# A nanobody against an ABM domain-containing protein

The target was an ABM domain-containing protein from Actinomycetota.

Target sequence: MHAVVFQVDLKEGQEEKQVREELDQLIGFVETLPGFVRGTWVNDGRRGLSLVFFESEEAARNVAAGASMPPDSTVTLRSVDVYEVWGEAPR

Starting nanobody, numbered sequentially along the chain: QVQLVESGGGLVQAGGSLRLSCAASGSIDGFVFRGWYRQAPGKQRELVAAINYGGVPLYADSVKGRFTLSRDNAKNTVYLQMNSLKPEDTAVYYCNVLGTRQYWGQGTQVTVSS

Predicted structure:
Amino acid sequence: MHAVVFQVDLKEGQEEKQVREELDQLIGFVETLPGFVRGTWVNDGRRGLSLVFFESEEAARNVAAGASMPPDSTVTLRSVDVYEVWGEAPR
Amino acid sequence: QVQLVESGGGLVQAGGSLRLSCAASGSIDGFVFRGWYRQAPGKQRELVAAINYGGVPLYADSVKGRFTLSRDNAKNTVYLQMNSLKPEDTAVYYCNVLGTRQYWGQGTQVTVSS
């Protein structure tokens, strides 16, 4: 299992509602991707980080390759990295 | 505003081919994914193929090697070439684009007879 880690910065002047609406649209798309397992999207009001888990390294690297954000997005994409999952703990 | 118009659906014999087209009208600047979903009767809508801004295609395992996604940016159009069609490919096929929100076409019926 591999995770794609996305890091973003929120653009200045963006309302939380608009940021959340854009995120909901992205999550709806991400949930349909081949090999998707789960995702966690976190945000501190200035920066966002997500871990999106895939069944295989191939699935994760295909998602990470060429990843971008729309020019009118509420966020700026800072990085996309692929990690192998070395451990998880329930609850 | 973006409007999506699918075409190219129809009835075809198993083993045959079809090419679906999805033309976008309106502003398409900022689209990061474009592709196709399908929904068979009694089943959930599933991703068939999508291509990101960098040109990296993603395919469902059930269609890999048989379907090819391509694009003509001058015409704001994506294509789905479907070869070696099987009865299991019978569904309504929907064009989809993702920018800051998702946009959907009306759907086009593909029926593959045995």

All structures and binding effects described here are predictions, since none of these binders was made or assayed.

## Aromatic positions in CDR1 and CDR2

The first design carried F33→M in the binder's CDR1 and ranked about level with the starting sequence, which remained the baseline. Methionine lay against the target's helical F29, as phenylalanine had, and binder L98 gained contact with target Q25. A flexible hydrophobic chain could apparently stand in for the ring.

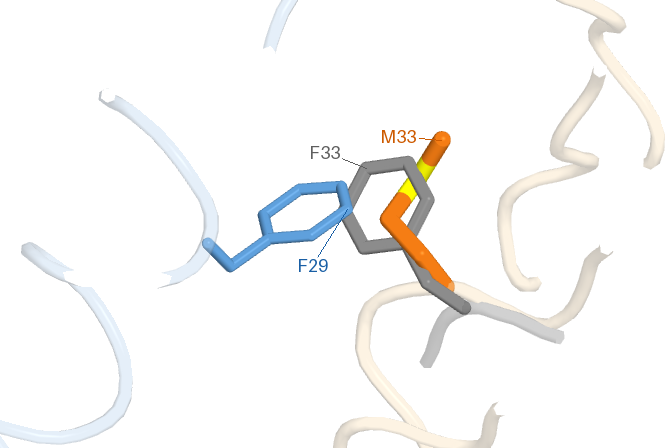
F33→M beside target F29, with the old side chain in gray, the new one in orange and target residues in blue. The close-ups each come from a single predicted structure, whose polar contacts are dashed; the text goes by what most predictions agree on, which may be fewer bonds.

With Y53→F in CDR2, the design ranked far worse and was discarded. The tyrosine had only grazed target loop residue S68, yet the variant could not be placed reliably on the target. So marginal a contact does not explain why removing a hydroxyl cost so much.

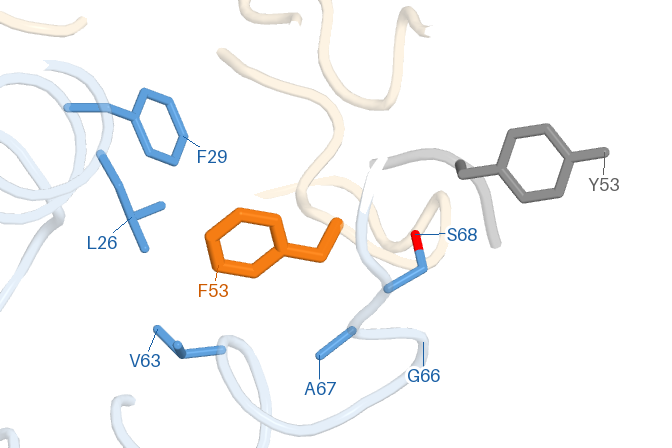
Y53→F laid onto the earlier pose, with target L26, F29, V63 and G66 to S68.

Y53→G ranked better and became the baseline. Glycine only brushed target G66 and S68, but the neighbouring binder G54 formed a backbone-to-backbone hydrogen bond with G66. Binder Y37 also reached target F29 and binder L98 reached Q25, while binder V32 left P70. Removing the ring probably let CDR2 settle closer to the target loop.

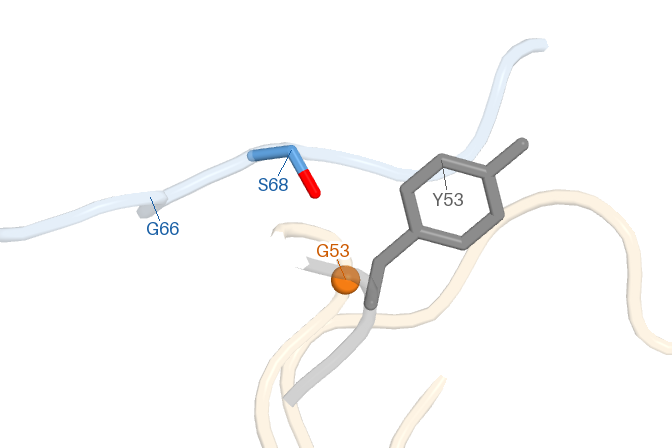
Y53→G near target G66 and S68.

## CDR3 and CDR2 along the target's helices and loops

In CDR3, R101→H ranked worse and was dropped. Arginine had rested against the target's helical Q25, whereas histidine held no lasting contact, and a renewed contact between binder V32 and target P70 did not compensate. The shorter, mostly neutral histidine may have lacked the reach or the charge for this site.

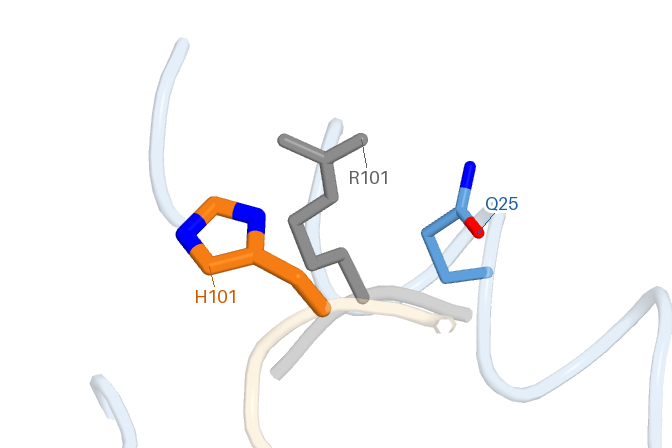
R101→H beside target Q25.

Back in CDR2, G53→P made no appreciable difference to the ranking, so glycine stayed. Proline skimmed the same target residues, G66 and S68, and binder V32 regained P70. Because the rigid proline was tolerated, glycine's advantage probably lay more in its small size than in its flexibility.

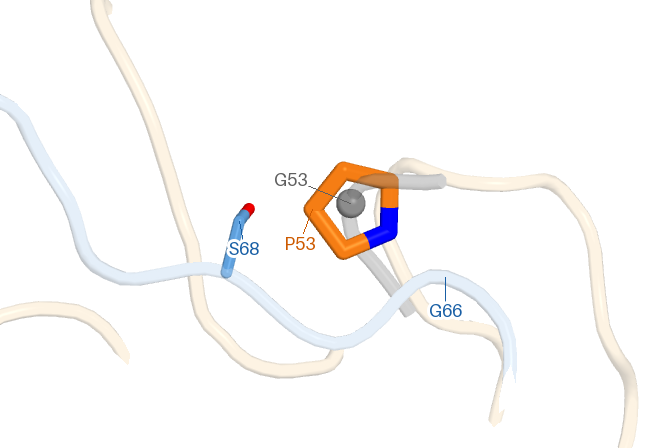
G53→P near target G66 and S68.

The CDR2 mutation V56→M also ranked on a par with the baseline and was not kept. Valine contacted target A65, and the longer methionine extended to N62 as well. The position seemed to have room for a larger nonpolar side chain without rewarding it.

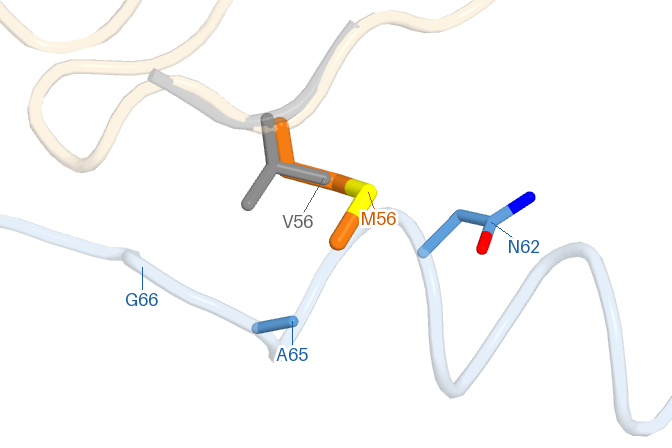
V56→M with target N62, A65 and G66.

R101→Q ranked worse, leaving arginine in place. Glutamine preserved the contact with target Q25, and binder V32 gained P70, but binder Y37, L98 and T100 lost target F29, L26 and S73, respectively. Touching Q25 was evidently not enough, which suggested that arginine's length or charge helped seat the wider interface.

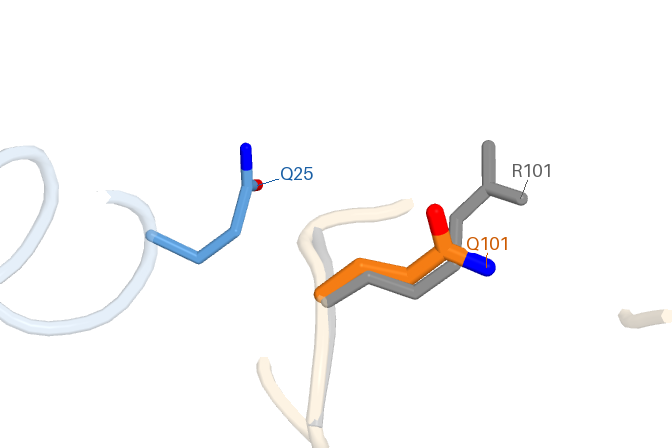
R101→Q beside target Q25.

For Y59→W, at the end of CDR2, the ranking was essentially unchanged, and the baseline stood. Either ring made only glancing contact with target P34. Elsewhere, binder V32 and Q102 gained contacts while Y37, L47 and L98 lost some. Position 59 appeared too peripheral for a larger ring to help.

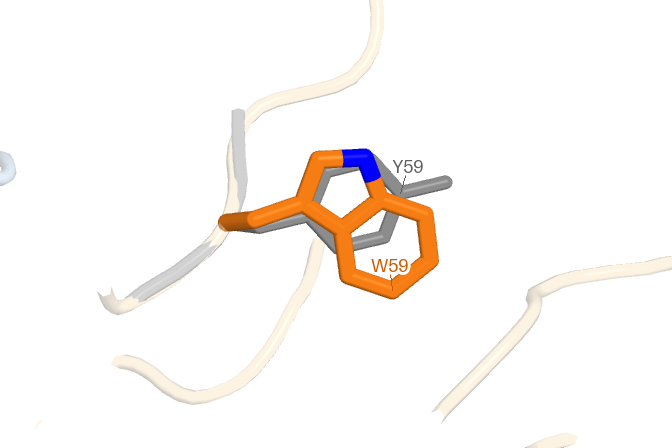
Y59→W, with no target residue close enough to be drawn.

The design bearing G54→W ranked far worse and was rejected. Glycine's backbone had been hydrogen-bonded to that of target G66, and with tryptophan no dependable binding pose emerged. Such a close approach of two main chains probably left no space for an indole ring.

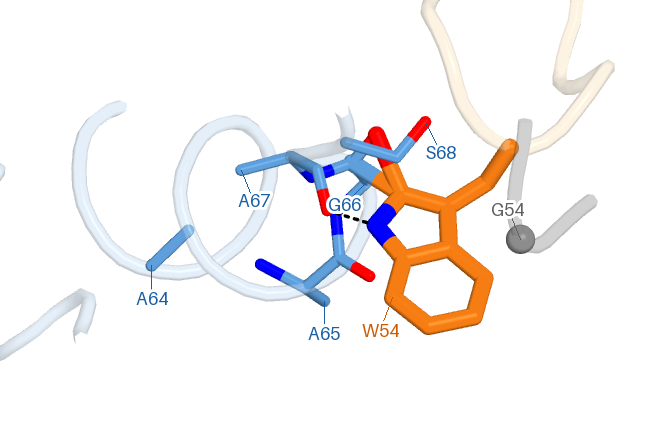
G54→W with the target segment from A64 to S68.

## CDR1 and the side of CDR2

F33→Y ranked better, and this CDR1 mutation joined Y53→G in the baseline. Tyrosine lay against target F29 just as phenylalanine had, and no new hydrogen bond appeared, so the contacts did not account for the gain. One possibility is that the hydroxyl suited a partly polar rim while the ring preserved the hydrophobic contact.

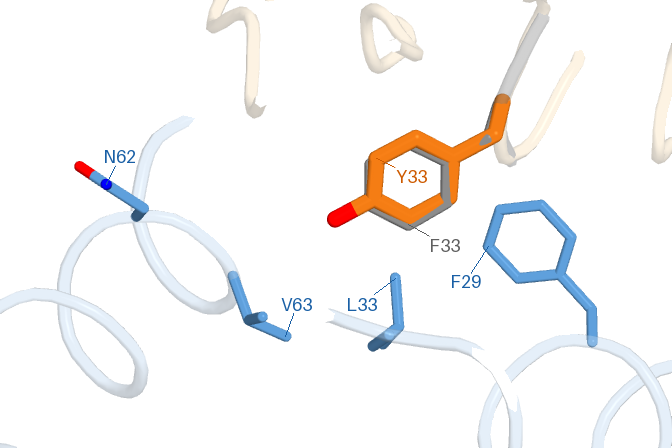
F33→Y with target F29, L33, N62 and V63.

Introducing V56→D gave a design that ranked worse and was set aside. In this baseline valine contacted target N62 and A65, but aspartate only brushed A65 and G66. Binder D29, V32 and Y37 lost target P71, M69 and F29, respectively, although V32 and T100 picked up P70. Given that methionine had been tolerated, the likely problem was a charge, costly to strip of water, against an uncharged surface.

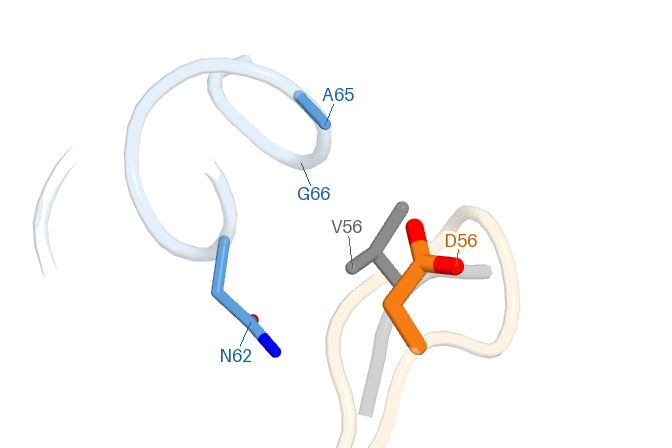
V56→D with target N62, A65 and G66.

In CDR1, D29→H ranked much like the baseline and was not adopted. The binder's aspartate had leaned on target loop residue P71, which histidine hardly reached. Neither that contact nor the negative charge seemed to contribute much.

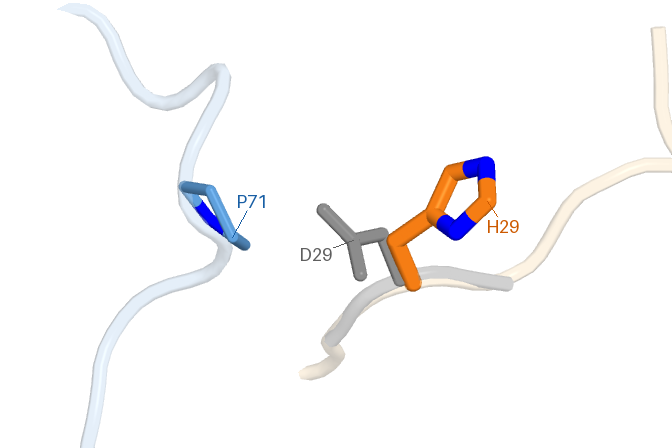
D29→H near target P71.

## CDR3 and the CDR2 turn

Q102→V, in CDR3, ranked worse and was not carried forward. The backbone hydrogen bond to target Q25 survived, but binder L98 lost its contact with Q25, while binder L47 gained P34. The side chain therefore seemed to matter even though the bond came from the main chain, perhaps because a branched, nonpolar valine altered how CDR3 sat on the helix.

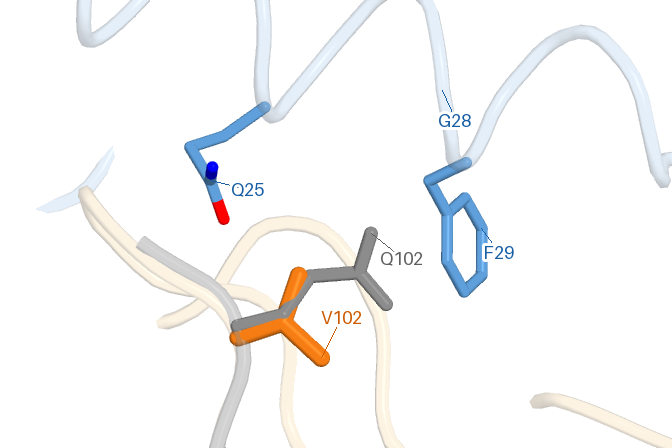
Q102→V with target Q25, G28 and F29.

The ranking hardly moved with G54→S, and glycine was retained. Serine lay against target G66 and hydrogen-bonded to its backbone, replacing the bond between main chains. Binder D29, N52 and V56 lost contacts with target P71, G66 and N62, respectively. Unlike tryptophan, a small polar residue could apparently be accommodated in this turn.

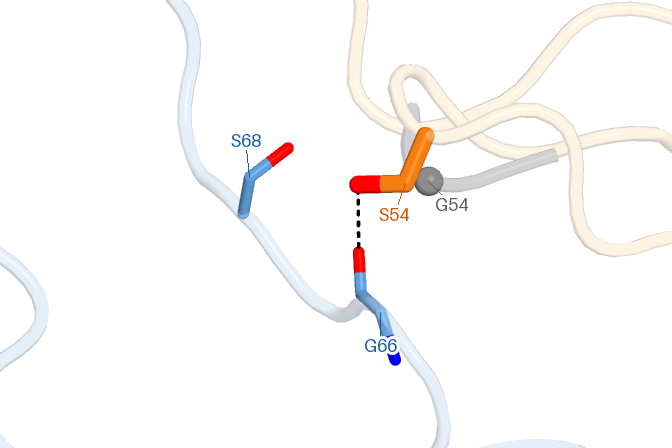
G54→S near target G66 and S68.

R101→Y ranked worse than the baseline, which kept its arginine. Tyrosine made no persistent contact with target Q25 or any other target residue. Binder T100 gained a hydrogen bond to target D72 but lost S73, and binder L47 gained P34 while D29 lost P71. Histidine, glutamine and tyrosine all lack arginine's full positive charge, which may suit a helix carrying E21 and E22, although no salt bridge was seen.

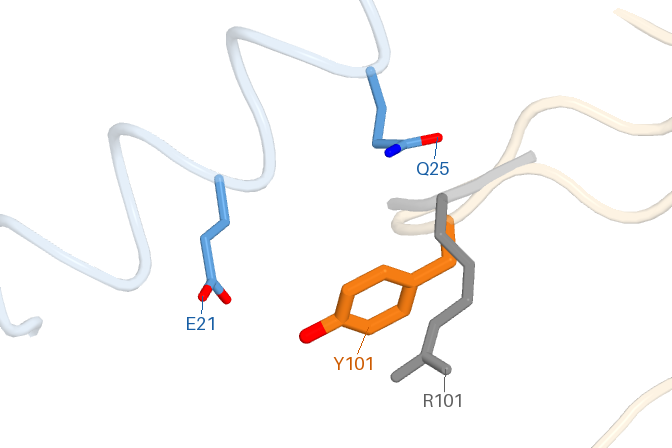
R101→Y with target E21 and Q25.

Next door, Q102→Y likewise ranked worse and was abandoned. Tyrosine kept the backbone hydrogen bond to target Q25, lay against Q25 and F29, and added a hydrogen bond to the F29 backbone. However, binder R101 lost its hold on Q25. The ring may have displaced the arginine, so that richer local contacts came at a neighbour's expense.

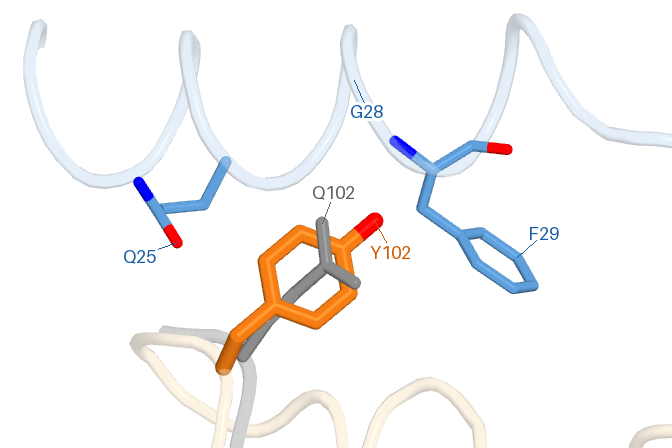
Q102→Y with target Q25, G28 and F29.

The CDR3 mutation L98→P ranked far worse, and leucine was kept. Leucine had covered target Q25, L26 and F29 along one face of the helix, whereas the proline variant yielded no trustworthy pose. Proline offers less hydrophobic reach, lacks a backbone NH and restricts the main chain, so it may have both vacated this patch and distorted CDR3.

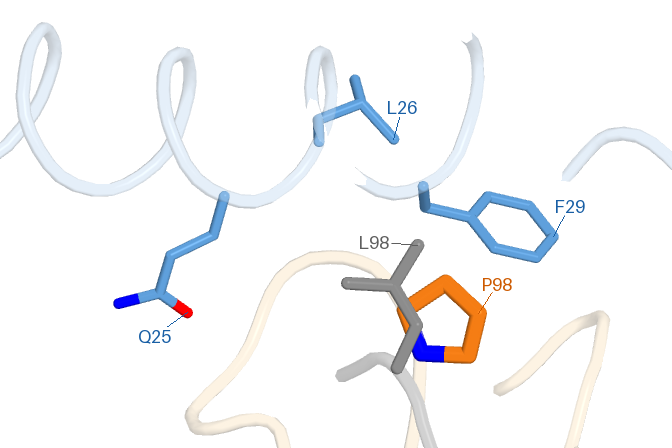
L98→P with target Q25, L26 and F29.

G99→L neither raised nor lowered the ranking noticeably, and the baseline was unchanged. Like glycine, leucine only skirted target P70. Binder L47 and T100 gained target P34 and P70, while binder D29, V32 and L98 lost P71, M69 and Q25. The added bulk appeared to find no pocket to fill.

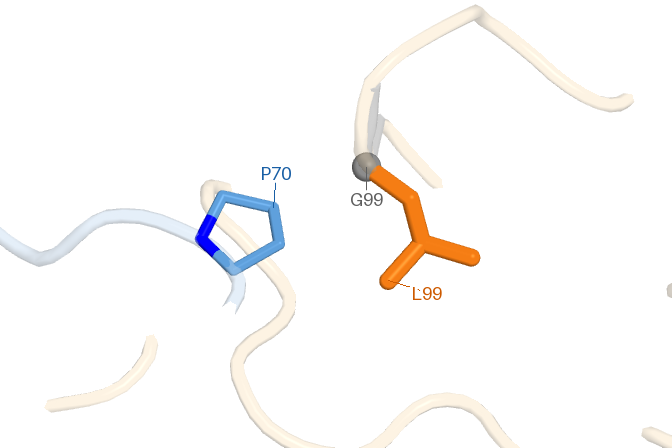
G99→L near target P70.

## The interface as a whole

The best design was Y53→G + F33→Y. It ranked far better than the starting nanobody, and its interface was predicted with moderate confidence.

Final sequence: QVQLVESGGGLVQAGGSLRLSCAASGSIDGFVYRGWYRQAPGKQRELVAAINGGGVPLYADSVKGRFTLSRDNAKNTVYLQMNSLKPEDTAVYYCNVLGTRQYWGQGTQVTVSS

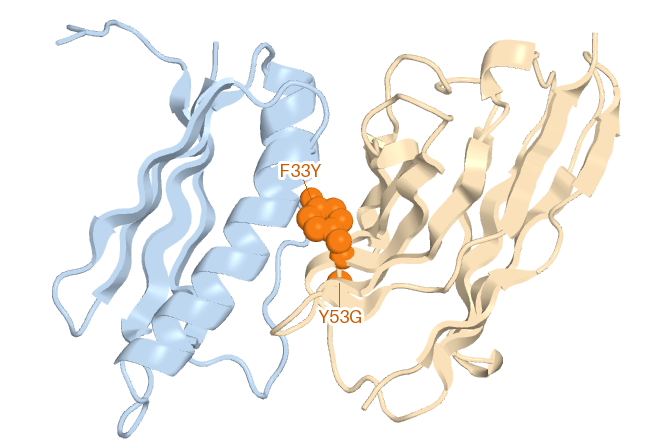
The final complex, with the target in pale blue, the binder in pale orange and the side chains that differ from the start as orange spheres.

The predictions favored covering the target's F29 helix with hydrophobic and aromatic side chains. Binder L98 spanned Q25, L26 and F29, and tyrosine was the best residue tried at binder position 33. The framework residues Y37 and L47, never varied, extended this surface to target T32 and L33, with Y37 hydrogen-bonded to T32. Around target Q25, the binder's R101 and Q102, both long and polar, outranked every replacement.

Along the target's A65 to S68 loop, the predictions favored a compact CDR2 that could hydrogen-bond to the backbone through N52 and G54. This meant glycine or proline at binder position 53, glycine or serine at 54, and a nonpolar residue such as valine or methionine at 56. Binder positions 29, 59 and 99 were indifferent to the mutations tried. The choices to avoid, on these predictions, were bulky rings at 53 and 54, a negative charge at 56, proline at 98, and the loss of arginine at 101 or glutamine at 102.